Designing a minibinder against a bacterial DUF5683 domain-containing protein

Target sequence: MSGISIDPELDRIRELESTHKSLWKPIVSMVVSGAVSAYYKLQANEAYDQYRRSLDQSSIQYYYDQTKKYDTYSTISFVIFQGSFGWMIYKLIR

Starting binder, 63 residues: MRRIDILIRAFVANLVVLRIITGGDVDRETEATLLITAVAVPIAVVFAVLEEEEEEERRRRRR

In silico complex, binder last:
Amino acid sequence: MSGISIDPELDRIRELESTHKSLWKPIVSMVVSGAVSAYYKLQANEAYDQYRRSLDQSSIQYYYDQTKKYDTYSTISFVIFQGSFGWMIYKLIR
Amino acid sequence: MRRIDILIRAFVANLVVLRIITGGDVDRETEATLLITAVAVPIAVVFAVLEEEEEEERRRRRR
Repeated sequence: MSGISIDPELDRIRELESTHKSLWKPIVSMVVSGAVSAYYKLQANEAYDQYRRSLDQSSIQYYYDQTKKYDTYSTISFVIFQGSFGWMIYKLIR
Repeated sequence: MRRIDILIRAFVANLVVLRIITGGDVDRETEATLLITAVAVPIAVVFAVLEEEEEEERRRRRR
């Protein structure tokens, strides 16, 4: 009879735990964007190594363009990482 | 308070790293090292802070 109303108290306990879980979204964003940034930076360095090893002009230009593209992607990802980190800090202060 | 101080210091250090990377005056290997460090350190600090909070809650309950 009154057992149905007990669910609201369990929901309160879960809401308190989910408050800690609300920090999970910035944390996941940080980990993902950071990993993506590191991956693209490593790919850019590999492309740069191929650029330095290339002997013909078509390959030189191709790998140089790839290096610039991956550097750009890495930087964009790092900016997203930094914003997620700041967002997480803001939520901790708030 | 100490937790927040560490996080703020990591954030400021990462802003410096971002400035260095976008400035483009460092070797590519140095850029990669700085970027990987700037990603890994804040992640590690965040997880350490979260683990500390969970332990404090567990200790209060177990009393």

The site is helical and largely hydrophobic. The binder's first helix lies against target F78, Q82, F85 and I89. Its second runs from a polar patch around target K41, N45 and D71, past F81 and I27, to H20. All structures and outcomes here are model predictions, untested by experiment.

1. What happens with E to M at binder position 53? The design performs about as well in silico as the start, which stays. Glutamate has no stable target contact, and methionine only grazes target L23 and L92, probably too lightly to matter.

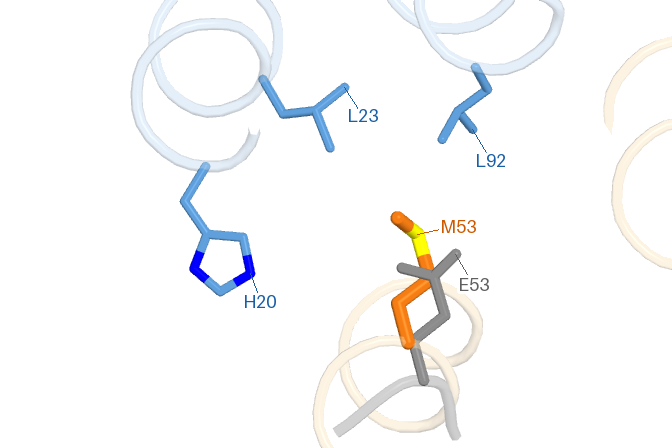
E to M at position 53 near target H20, L23 and L92, with the old side chain gray, the new one orange and target residues blue. These views use one predicted model apiece and draw its polar contacts as dashes; only those that persist from model to model count as bonds in the text.

2. How about P to T at position 42, E to L at 57 and R to A at 60? This design outperforms the start in silico and becomes the best so far. Threonine keeps proline's packing on target F81 and F85. Leucine trades a hydrogen bond to target H20 for packing on I13 and E17, while alanine brushes target E9. Added nonpolar contact may help, but the substitutions share the credit.

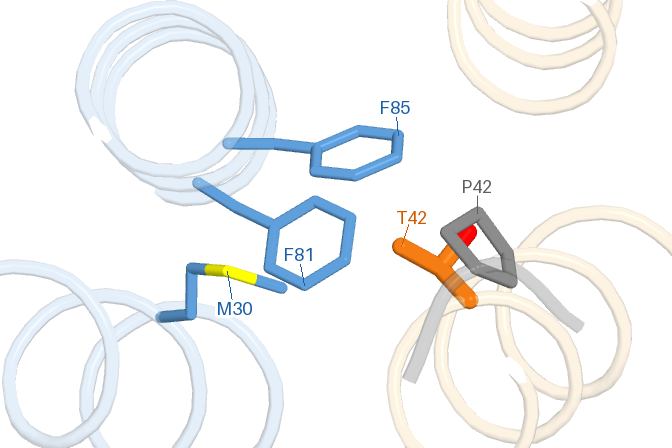
P to T at position 42, with target M30, F81 and F85.

3. What follows from A to Q at position 10, R to H at 28 and L to Q at 35? Predicted affinity is essentially unchanged, so none is kept. Position 10 still rests on target F85. Histidine replaces arginine's salt bridge to target D71 with a hydrogen bond, and Q35 hydrogen-bonds to target S37 and S74. Gains and losses may cancel.

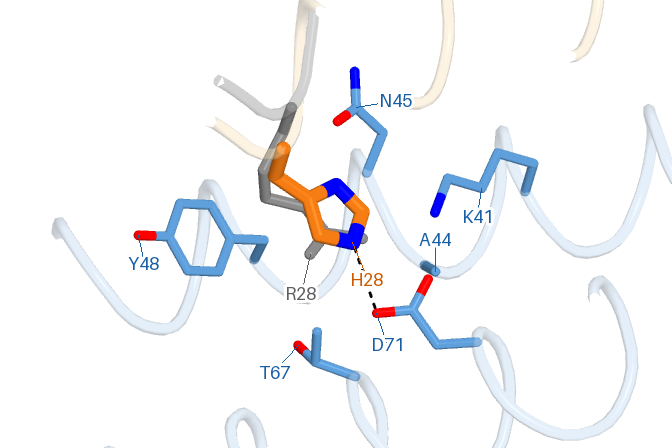
R to H at position 28, with target K41, N45, Y48 and D71.

4. Does I to L at position 4 matter? It leaves the design level with the best so far in silico and is set aside. These similarly sized hydrophobic side chains both pack against target I93.

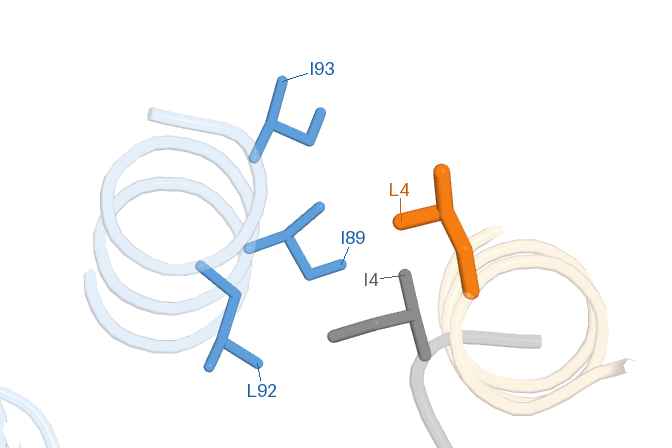
I to L at position 4, with target I89, L92 and I93.

5. What about I to V at position 8, E to K at 31 and E to F at 54? Expected affinity hardly moves, and the best design so far stands. Position 8 makes no lasting target contact either way. Lysine gives up a salt bridge to target K41 but also removes a like-charge pairing with target D71, possibly an even trade. Phenylalanine settles against target H20, which glutamate only grazed.

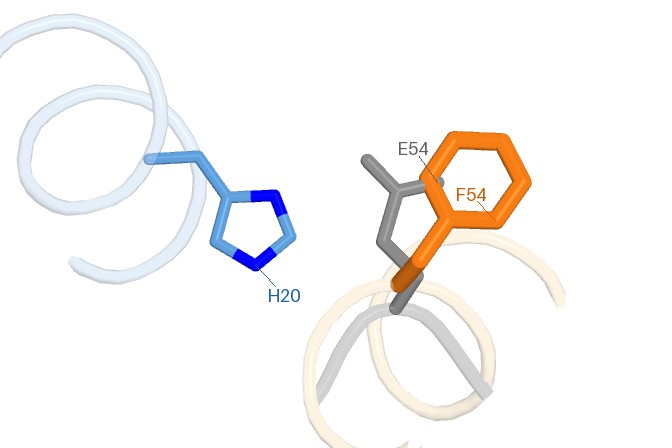
E to F at position 54, with target H20.

6. How does L to Q at position 35 fare with E to L at 53? The pair is expected to enhance affinity greatly, and both are carried forward. Leucine at 35 packed on target S37, A38 and F78. Glutamine keeps F78, adds K41 and hydrogen-bonds to S37 and S74, whose hydroxyls suit its amide. Binder L53 lightly touches target T19, H20, L23 and L92. Since Q35 also appeared in design 3 without a net gain, it cannot take sole credit.

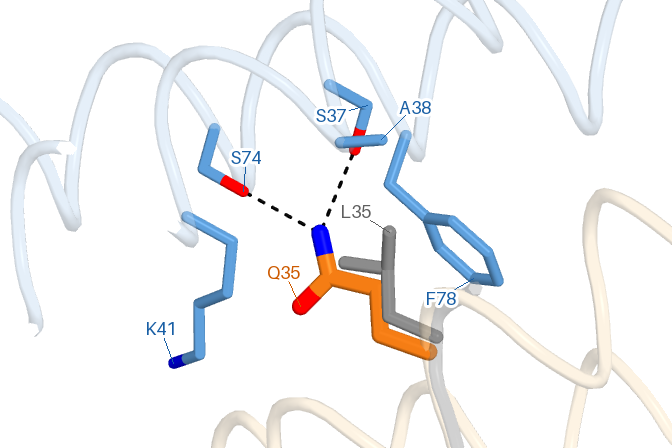
L to Q at position 35, with target S37, K41, S74 and F78.

7. What comes of T to A at position 42 and A to D at 60? The design underperforms badly in silico and is dropped. Alanine still meets target F81 and F85, while aspartate retains only L16 of position 60's light contacts with target E9, R12, I13 and L16. Binder N14 also loses its hydrogen bond to target Q82. Either substitution could be responsible.

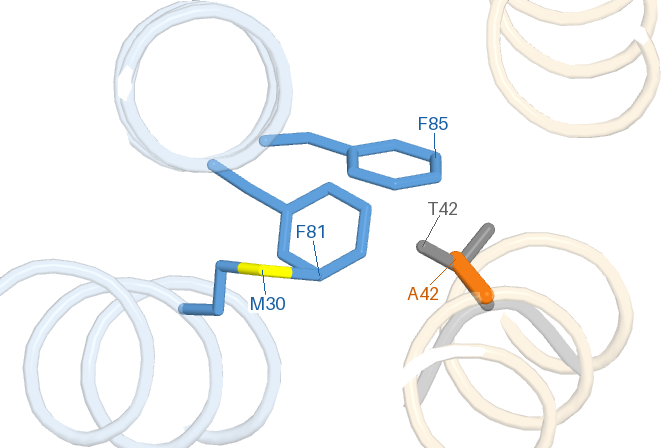
T to A at position 42, with target M30, F81 and F85.

8. What does A to Q at position 32 do? It matches the best design so far in silico and is not retained. Alanine skimmed target K41 and N45, whereas glutamine packs on K41 and L42 and hydrogen-bonds to N45. Binder I36 loses its packing on target A38, perhaps offsetting this.

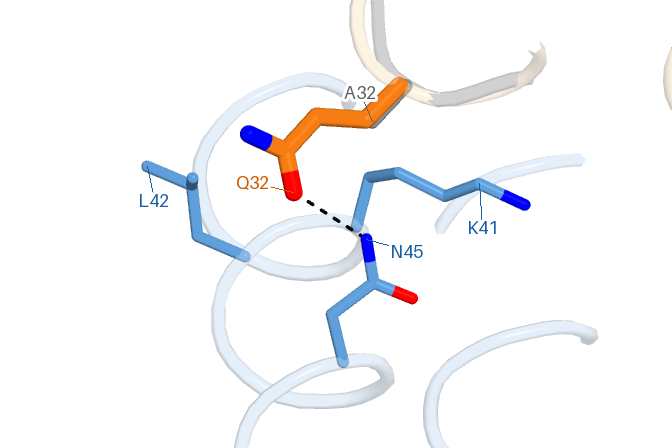
A to Q at position 32, with target K41, L42 and N45.

9. And A to W at position 10 with E to I at 56? A large reduction in affinity is expected, so both are discarded. Tryptophan packs on target F85, as alanine did, and isoleucine firms up a faint contact with target L16. Binder E54 loses a hydrogen bond to target H20. Tryptophan may be too bulky, but the contacts do not explain so large a drop.

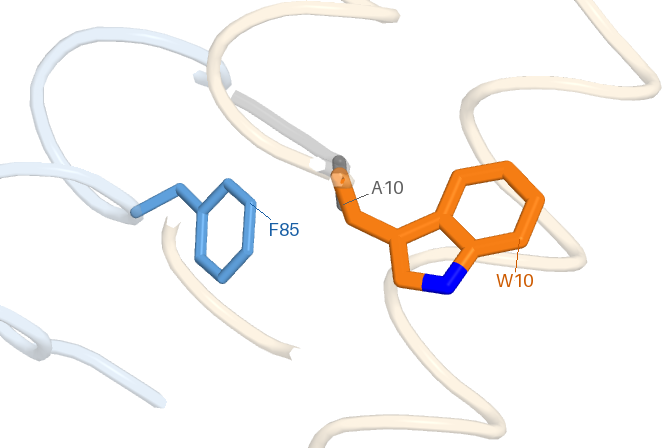
A to W at position 10, with target F85.

10. What is the effect of L to Q at position 7 and T to L at 42? This design falls far behind the best so far in silico and is abandoned. Leucine at 7 covered target F85, M88 and I89, but polar glutamine reaches only I89. Position 42 keeps target F81 and F85, while binder F11 loses its backbone hydrogen bond to target Q82 and its packing on I89. The first helix seems less well seated.

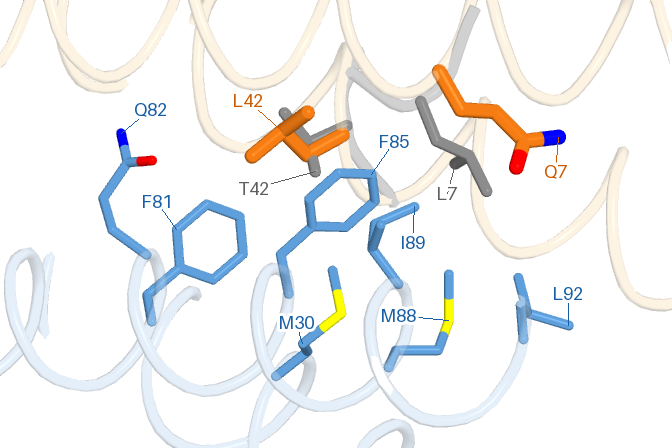
L to Q at position 7 and T to L at 42, with target F81, F85, M88 and I89.

11. How do L to R at position 7, A to L at 32 and L to Q at 53 perform? They are expected to reduce affinity sharply, and none is kept. Arginine retains only target I89 at position 7, and its charge probably suits that hydrophobic patch poorly. Binder L32 packs on target K41 and L42, but binder I36 loses target A38 and L42. Position 53 stays in light contact. The blame cannot be divided.

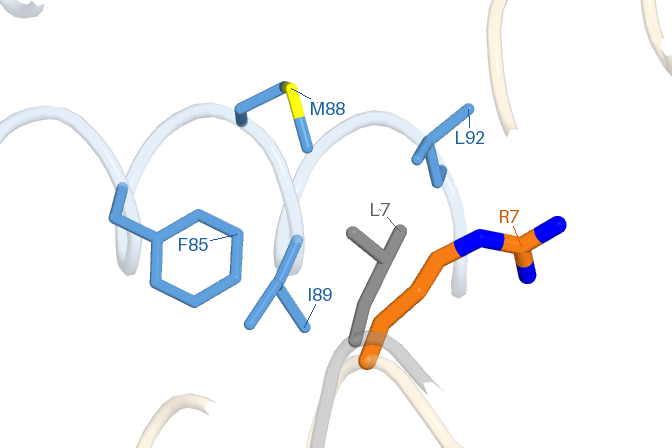
L to R at position 7, with target F85, M88, I89 and L92.

12. What about I to R at position 43? It outperforms the best design so far in silico and replaces it. Isoleucine packed on target V31 and F81, while arginine merely brushes M30 and V31. The gain belongs to this substitution, though the contacts do not account for it.

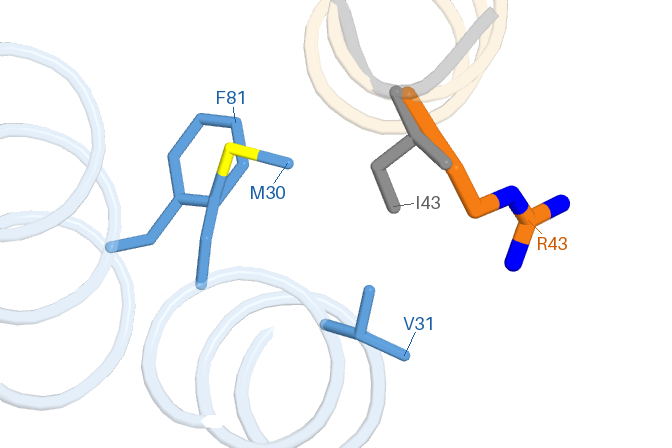
I to R at position 43, with target M30, V31 and F81.

13. What does R to H at position 28 do alone? It is expected to reduce affinity, so arginine stays. Histidine keeps the hydrogen bond to target N45 and the packing on Y48, and adds packing on K41, A44, N45 and D71. However, the salt bridge to D71 becomes a hydrogen bond, and binder E31 now sits near that same acid. Losing the positive charge plausibly costs more than the packing returns.

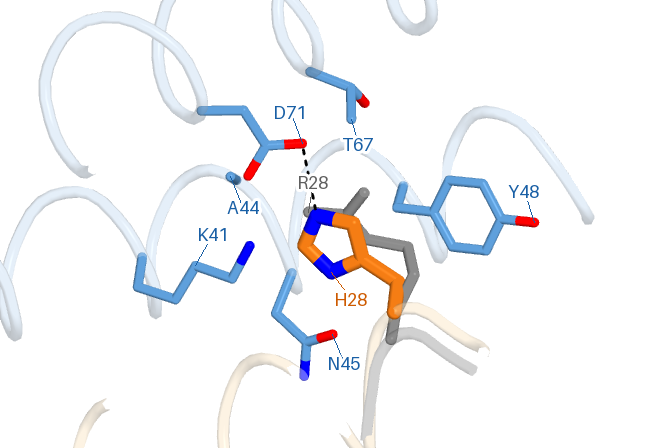
R to H at position 28, with target K41, N45, Y48 and D71.

14. Does I to V at position 36 make a difference? Predicted affinity stays about the same, and isoleucine remains. It packs on target A38 and L42, whereas the shorter valine only grazes A38, suggesting that this contact contributes little.

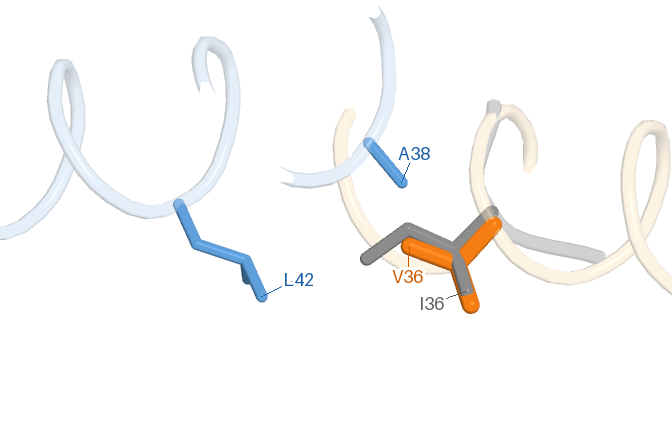
I to V at position 36, with target A38 and L42.

15. What results from F to V at position 11, A to V at 38 and E to F at 56? The design underperforms heavily in silico and is left behind. Phenylalanine at 11 spanned target Q82, F85, G86 and I89, with a backbone hydrogen bond to Q82. Valine keeps only F85, and binder I4 and L7 also shed contacts. Position 38 still meets target F78, and binder F56 packs on target L16. Losing the ring at 11 is the likeliest cause, though it is not tested alone.

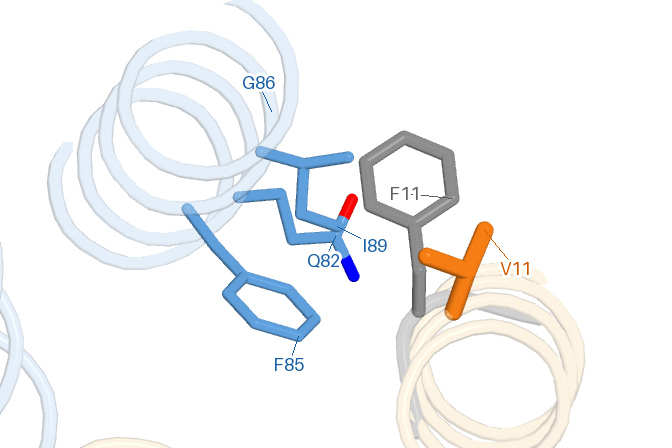
F to V at position 11, with target Q82, F85, G86 and I89.

16. What happens with L to A at position 7, R to H at 28 and V to I at 39? Together they are expected to enhance affinity, and all are kept. Alanine releases target M88 but, unlike glutamine or arginine, holds both F85 and I89. Histidine makes the same contacts as in design 13. Isoleucine adds target A38 to valine's G34, F78 and F81. Because histidine alone underperformed, the other substitutions may compensate for it.

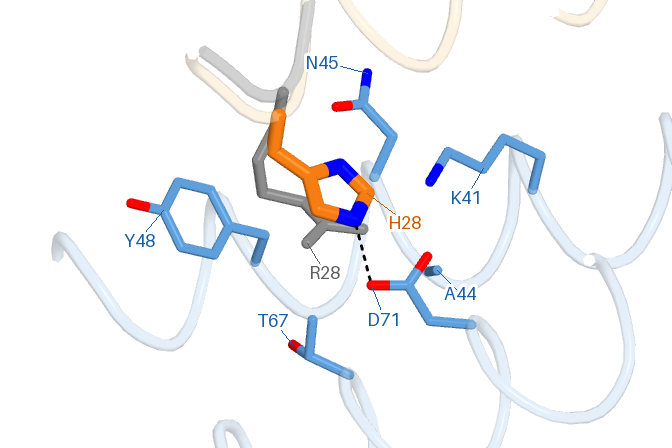
R to H at position 28, with target K41, N45, Y48 and D71.

Design 16 is the best overall, far outperforming the start in silico with a confidently predicted interface.

Final binder: MRRIDIAIRAFVANLVVLRIITGGDVDHETEATLQITAIAVTRAVVFAVLEELEEELRRARRR

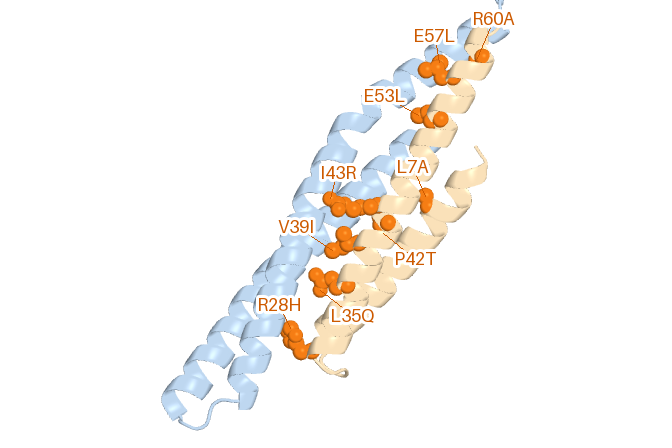
The final complex, with the target pale blue, the binder pale orange and side chains that differ from the start as orange spheres.

The predictions favor a binder that covers target F78, F81, F85 and I89, with a large aromatic at position 11, nonpolar side chains at 7 and 39, alanine at 10 and threonine at 42. Polar groups fit alongside: binder N14 pairs with target Q82, and binder Q35 with target S37 and S74. Leucines at 53 and 57 and alanine at 60 extend the interface toward target H20 and I13. In single substitutions, arginine is preferred to isoleucine at 43 and to histidine at 28, although the best design carries H28.

The predictions disfavor designs with glutamine or arginine at 7, tryptophan at 10, valine at 11, alanine or leucine at 42, or aspartate at 60. Each came with other substitutions, so these cautions are provisional. Extra contacts alone do not reliably raise predicted affinity.